# Substitutions in an antibody Fv designed against HigA

The target was the killer suppression protein HigA from Burkholderiales. The site considered here spanned helices, strands and their connecting loops, and presented a mixture of charged and nonpolar side chains.

Target sequence: MPIQLAFQDENLRKVCESTVSAKRKYGGLAGPSLHARLADLKAADSPSDLVDWGLAKFDQASDSQIIIFIDDEYHVRAAANHNPPPGTPGKLDWKQVTRVKILSIERANEN

Starting Fv, heavy and light variable domains: VH: QVQLQESGPGLVKPSQTLSLTCSFSGFSLNTPGLAVGWIRQPSGKGLEWLAYINFNDKKHYNPSLKSRLTISKDTSKNQVSLKITSVTAADTAVYFCARLLALLLTYWGQGTLVTVSS VL: DIQMTQSTSSLSASVGDRVTITCRASQRISNYLAWYQQKPGKAVKLLIYYASNLYSGVPSRFSGSGSGTDYTLTISSLQQEDFATYFCQQRHGPLGTFGQGTKLEIK

Here is the predicted structure of the unmutated complex.
């Protein structure tokens, strides 16, 4: 089943849904890569597939967030978007996540 | 500049273990999203990927060869190693290492020829 | 497993020609298609990713198109340095497969 995406705000949704907007804001490499990663996420069985493939990592500070890699300069921060969260209290079961909220597109931390 | 260089034995006898090392510069496997992998090309034939290892130490092997392959990394030395056990003449090929980003082979080494012969 | 077919094993052309190389997947691959250039004794180069996106540093005479199962690489005005072997690769999921290659030769 495809993963359903939500967006933190309207500007983020526009960039994530428009090839023109993404290329304009992030350039000819990162813009298309953003859309390819979002397509990977929608096509995966769960976000944990992207982690297994090396396209993402689970966030160390939050058990409900995932970092999706775009290129050397940018990554996407996203969160599981369920109420209640799947799994046990305090332990998200990422394999049951089917709804994801895109929180931000951030410059990758070089430090 | 991203650079990768393969090193290997050149000649290996049948049934032995083939060991290959990829030394790279211009990036680190501590960097999230990156991986290094191995691809081979037998003479006059197409490309066959073998294995890759990502920054998380997750490993992915070609299923048809998985029982004979071992990939490992030494992040402090910027090296990735591949071992192929029980080699035969079918393992004669040019072996390439390459950097992966988003599973794309973004930079490749020049390749090293390995011949399996008695 | 997804099989990639490049039906033309070699293609002859002259400098200045427009050249098209094709690649067919055994099933739909959702544009997860890359093109690579290989010359003897040199590092392989990534040209096109996600079917149509030009990789950094690749000359603009290269372009990619296609969808579903059918994809093409086009060189709009062939240069001397473009004589090489071209491979497509699918990456639908973590395992990719390569086409057999198309060798582009001087006519």

Each round altered the parent sequence, meaning the best design up to that point. All structures, and all judgments of whether a substitution strengthened, weakened or maintained binding, were computed rather than measured. Binder residues are labelled heavy or light, and numbering runs sequentially along each chain instead of following an antibody scheme.

## Round 1: heavy P32L+L103W

Heavy P32L in CDR-H1 was combined with heavy L103W in CDR-H3, and the predicted effect was negative. Both substitutions added hydrophobic bulk. Neither the starting design nor the variant could be placed reliably on the target, so contacts could not explain the decline. The parent sequence was retained.

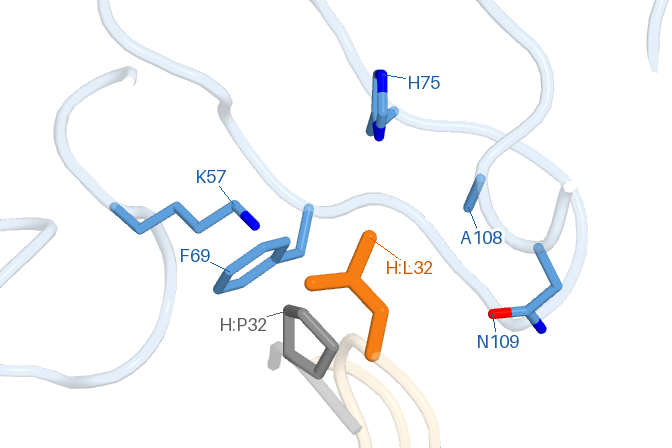
Heavy P32L with target K57, F69, H75, A108 and N109, showing the old side chain in gray, the new one in orange and target residues in blue. Here and below, any dashes link polar atoms that lie close in one sampled model; the text counts only contacts that most of the models share.

## Round 2: light Y32A

Light Y32A, in CDR-L1, was predicted to be harmless but no improvement. Trimming the aromatic side chain to a methyl group left the binding orientation as uncertain as before, and the substitution was not kept.

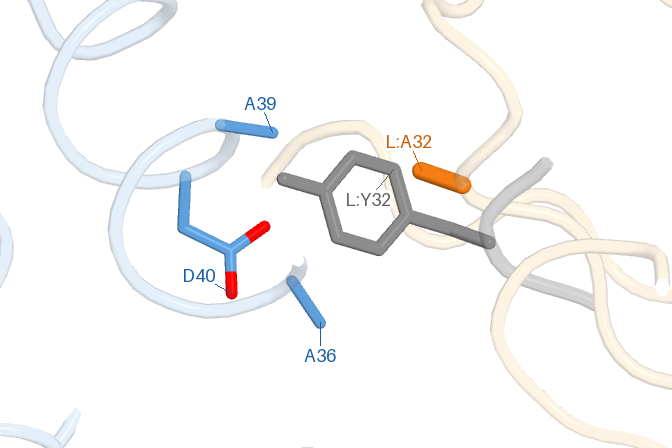
Light Y32A with target A36, A39 and D40.

## Round 3: heavy F55L+R99H+L101H

With heavy F55L in CDR-H2 and heavy R99H+L101H in CDR-H3, the Fv was less likely to bind, by the model. An aromatic ring was lost from one loop, while histidines replaced a charged and an aliphatic residue in the other. No dependable complex emerged to show which change mattered, and all were discarded.

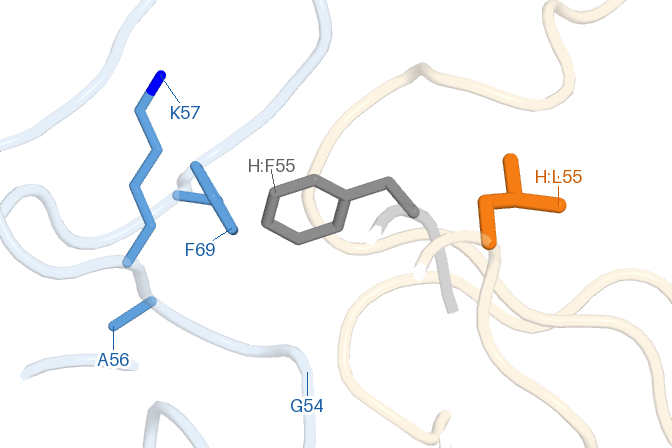
Heavy F55L with target G54, A56, K57 and F69.

## Round 4: heavy L103V + light Y55W

Heavy L103V in CDR-H3 and light Y55W in CDR-L2 were together predicted to be harmful. The first shortened an aliphatic side chain and the second enlarged an aromatic one. The interface remained unresolved, offering no structural explanation, and the starting design continued as the parent sequence.

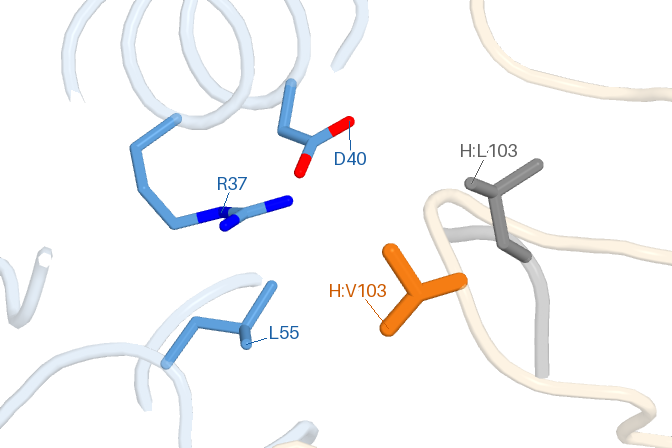
Heavy L103V with target R37, D40 and L55, the old binder superimposed on the new pose.

## Round 5: light Y32H

The predicted effect of light Y32H, in CDR-L1, was positive. The Fv now adopted a defined orientation, in which light H32 rested against target A36 and hydrogen-bonded to target D40 on the same helix. Because alanine had brought no gain here, removal of the tyrosine was probably insufficient by itself; a compact ring able to donate a hydrogen bond appeared to suit the nearby carboxylate. This variant became the parent sequence.

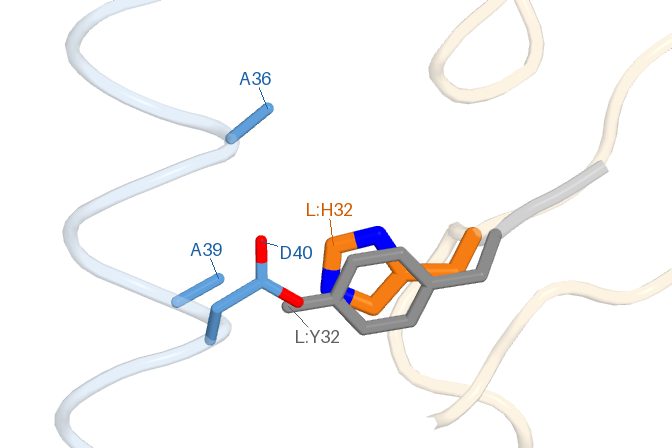
Light Y32H with target A36, A39 and D40.

## Round 6: heavy H60N

Heavy H60N, in CDR-H2, made the Fv far less likely to bind, by the model. The histidine had hydrogen-bonded to the backbone of target D52 and lain against target D52 and W53. With asparagine, the complex could no longer be modelled reliably. Although asparagine can also form hydrogen bonds, it presumably lacked the reach or ring surface needed here. Heavy H60 was retained.

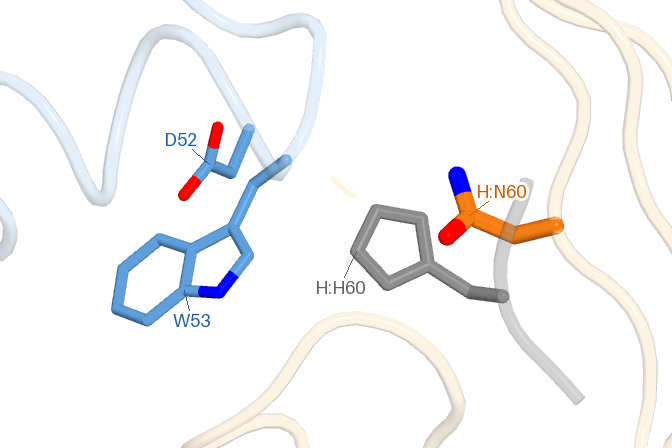
Heavy H60N with target D52 and W53.

## Round 7: heavy P32D+A102V

Heavy P32D in CDR-H1 and heavy A102V in CDR-H3 had a strongly positive predicted effect. Heavy P32 had contacted target F69; the aspartate preserved that contact and added a salt bridge to target K57. Heavy A102 had only grazed target R37 and L55, whereas the larger valine fitted against both and reached target F69. Neighbouring heavy L101 also came into contact with target D72.

Charge pairing and better filling of a largely nonpolar patch were both plausible contributors, but their shares could not be separated. Both substitutions entered the parent sequence.

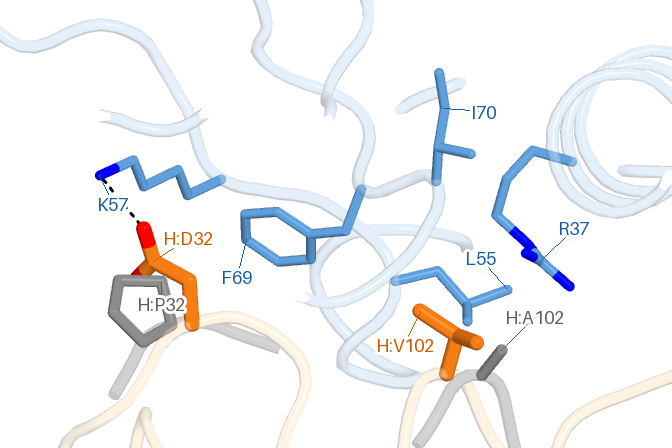
Heavy P32D+A102V with target R37, L55, K57, F69 and I70.

## Round 8: heavy N54Q + light R91H

Pairing heavy N54Q in CDR-H2 with light R91H in CDR-L3 was predicted to be harmful. The longer amide at heavy 54 stayed against target G54, but its hydrogen bond moved from the backbone of target D52 to that of G54. Light R91 had formed a salt bridge with target D40, despite lying near the positive charge of target R37; histidine made no persistent contact.

Heavy N56 also lost its hydrogen bond to the target V51 backbone, and heavy F55 and H60 drew away from target G54 and W53, respectively. New contacts of heavy L101 with target D71 and light Y49 with target P32 apparently did not compensate. Either the lost salt bridge or the disturbed CDR-H2 could have been responsible, and neither substitution was kept.

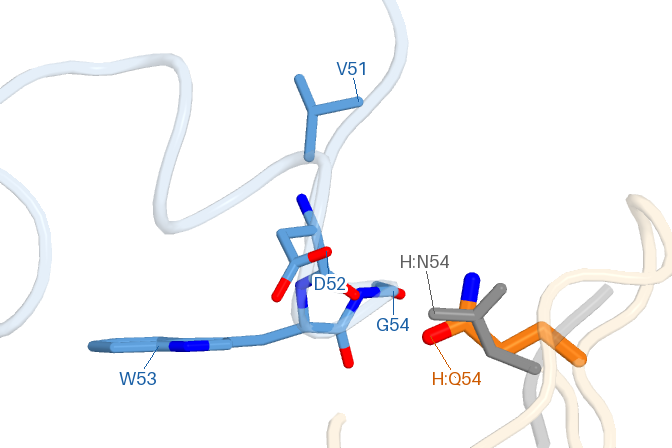
Heavy N54Q with target V51, D52, W53 and G54.

## Round 9: heavy N54E + light S56R

For heavy N54E in CDR-H2 with light S56R in CDR-L2, the predicted effect was strongly negative. Heavy N54 had hydrogen-bonded to the target D52 backbone, while light S56 had merely brushed target L29. The variant had no well-defined placement. Glutamate lacks the amide's hydrogen-bond donor and might have been repelled by target D52, although an effect of the arginine could not be excluded. The parent sequence was unchanged.

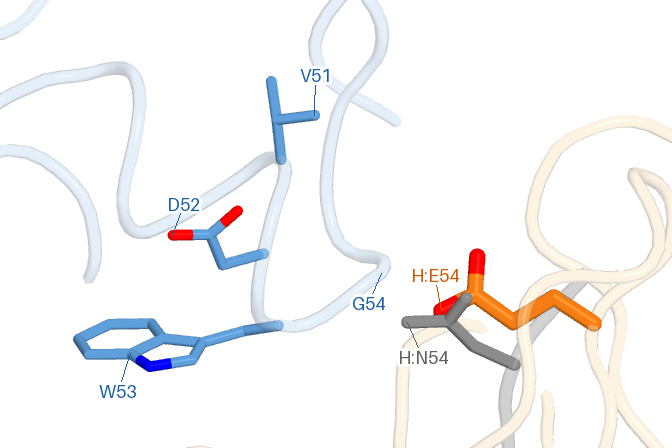
Heavy N54E with target V51, D52, W53 and G54.

## Round 10: heavy D32P+N54L+K58I

Heavy D32P in CDR-H1, together with heavy N54L+K58I in CDR-H2, was predicted to be very harmful. The restored proline still met target F69 but gave up the salt bridge to target K57. Leucine remained against target G54 without the hydrogen bond to the target D52 backbone. Isoleucine replaced the salt bridge between heavy K58 and target D52 with marginal contact at target V51 and D52.

Hydrogen bonds from heavy Y52 and N56 to the target backbone also disappeared, as did the contact of heavy F55 with target G54. Collectively, nonpolar side chains seemed poor replacements for these polar interactions, and the set was rejected.

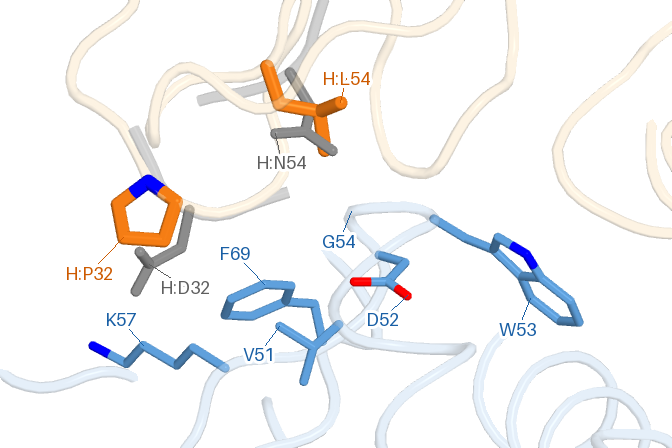
Heavy D32P+N54L with target V51, D52, W53, G54, K57 and F69.

## Round 11: heavy N56F

By the model, the Fv carrying heavy N56F in CDR-H2 was much less likely to bind. The asparagine had hydrogen-bonded to the backbone of target V51, whereas phenylalanine could only lean on that residue. Heavy N54 lost its bond to the target D52 backbone and heavy L101 left target D72, although heavy H60 gained contact with target D52. This isolated substitution suggested that backbone hydrogen bonding mattered more here than hydrophobic surface. Heavy N56 was retained.

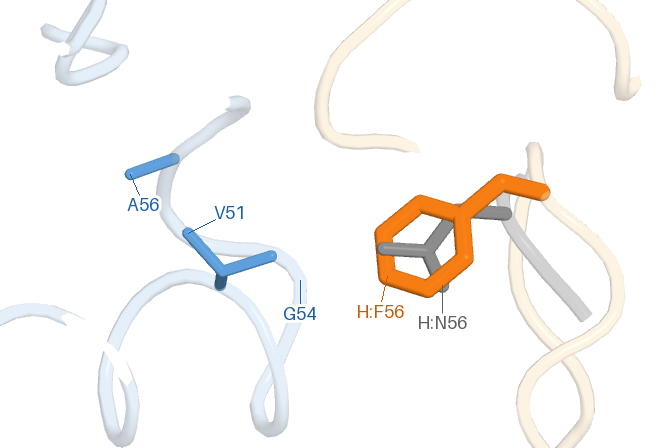
Heavy N56F with target V51, G54 and A56.

## Round 12: heavy D32P + light H32R

Heavy D32P in CDR-H1 and light H32R in CDR-L1 had a large negative predicted effect. In the parent sequence, light H32 lay against target A39 and D40 and hydrogen-bonded to the latter. Arginine instead formed a salt bridge with target D40 and a hydrogen bond to the target A39 backbone. Meanwhile, heavy P32 kept contact with target F69 but could not pair with target K57, and heavy L101 lost target D72.

As in round 10, the decline was consistent with a need for heavy D32, but the arginine might also have carried a cost. Both substitutions were dropped.

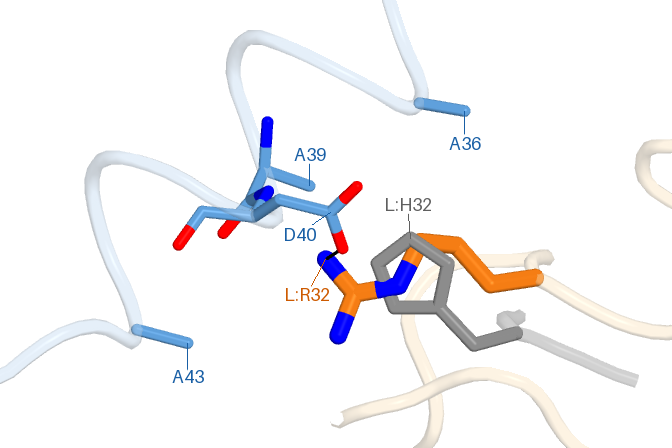
Light H32R with target A36, A39, D40 and A43.

## Round 13: heavy F55Y+T106D + light G96F

Heavy F55Y in CDR-H2, heavy T106D in CDR-H3 and light G96F in CDR-L3 were jointly predicted to be helpful. Tyrosine preserved the ring's contacts with target G54 and F69 and added a hydrogen bond to the target A56 backbone. Heavy 106 and light 96 had no lasting contact with the target before or after. Elsewhere, light Y49 gained contact with target P32 and light Y50 bonded to the target H35 backbone, while heavy Y52 lost its bond to the target W53 backbone.

The added hydroxyl offered the most direct explanation, though indirect effects of the other substitutions remained possible. All three were carried forward.

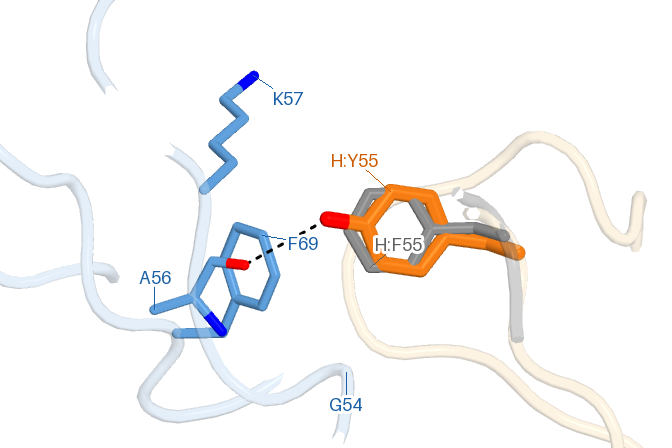
Heavy F55Y with target G54, A56, K57 and F69.

## Round 14: light Y50V

The predicted effect of light Y50V, in CDR-L2, was about neutral. Tyrosine had lain along target H35, A36 and A39 and bonded to the H35 backbone; valine contacted target P32 and A36.

Heavy Y52 and light H32 gained hydrogen bonds to the backbones of target W53 and A36, respectively, and heavy V102 exchanged target R37 for D71. Light Y49 lost its bond to the target L29 backbone, and heavy N54 its close fit with target G54. These gains and losses may have cancelled. The parent sequence kept light Y50.

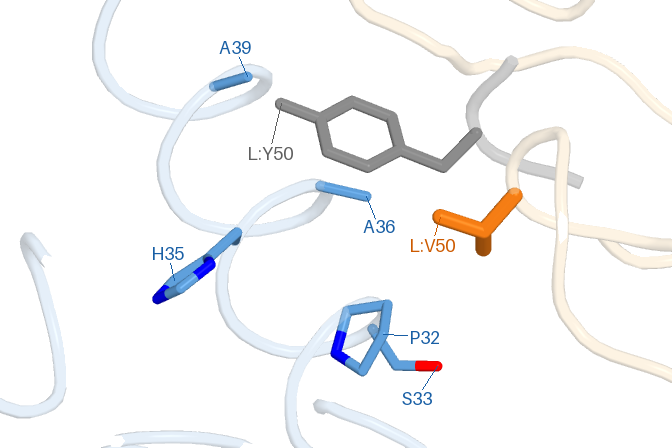
Light Y50V with target P32, S33, H35, A36 and A39.

## Round 15: light G93S

Light G93S, in CDR-L3, left the Fv less likely to bind, by the model. Glycine had only skimmed target W53, serine made no stable contact, and heavy Y52 regained its bond to the target W53 backbone. These contacts did not explain the decline; the loop may have favored a conformation more accessible to glycine. The substitution was not adopted.

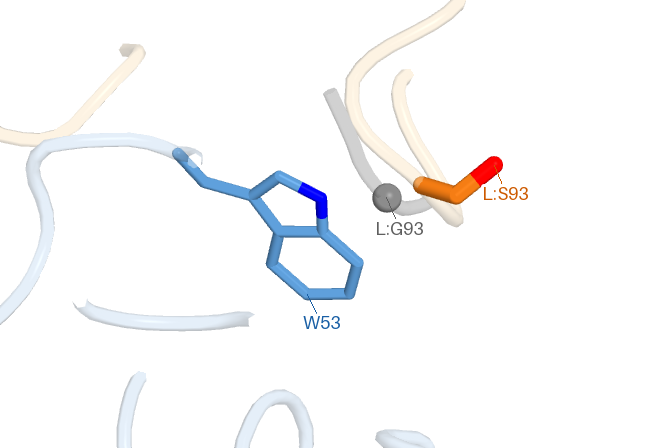
Light G93S with target W53.

## Resulting design: heavy P32D+F55Y+A102V+T106D + light Y32H+G96F

The best design was that of round 13. By the model, it was far more likely to bind than the starting Fv, and its interface was predicted with confidence.

Final Fv: VH: QVQLQESGPGLVKPSQTLSLTCSFSGFSLNTDGLAVGWIRQPSGKGLEWLAYINYNDKKHYNPSLKSRLTISKDTSKNQVSLKITSVTAADTAVYFCARLLVLLLDYWGQGTLVTVSS VL: DIQMTQSTSSLSASVGDRVTITCRASQRISNHLAWYQQKPGKAVKLLIYYASNLYSGVPSRFSGSGSGTDYTLTISSLQQEDFATYFCQQRHGPLFTFGQGTKLEIK

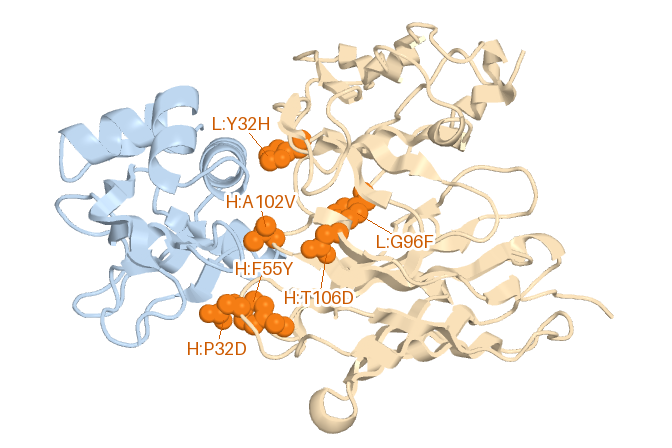
The whole final complex, with the target in pale blue, the binder in pale orange and side chains that differ from the start as orange spheres.

## What the predictions favored against HigA

Along target V51 to A56, the predictions favored CDR-H2 side chains that hydrogen-bond to exposed backbone: short amides at heavy 54 and 56, tyrosine at heavy 55 and histidine at heavy 60. Single substitutions supported heavy N56 and H60 most directly. Complementary charges flanked this stretch, with heavy D32 facing target K57 and heavy K58 facing target D52. Aliphatic CDR-H3 residues covered the adjacent surface, with heavy V102 against target R37, L55 and F69, heavy L103 against target L55, and heavy L101 against target D72.

On the helical side, target D40 was suited by a compact hydrogen-bond donor at light 32 and was also paired with light R91. Light Y49 and Y50 lay along the stretch from target G28 to A39, although valine was tolerated at light 50.

The predictions argued against a bulky aromatic at heavy 56, asparagine at heavy 60 and serine in place of light G93. With less certainty, because the substitutions came in combinations, they also disfavored replacing heavy N54 or removing the charges of heavy D32, heavy K58 and light R91.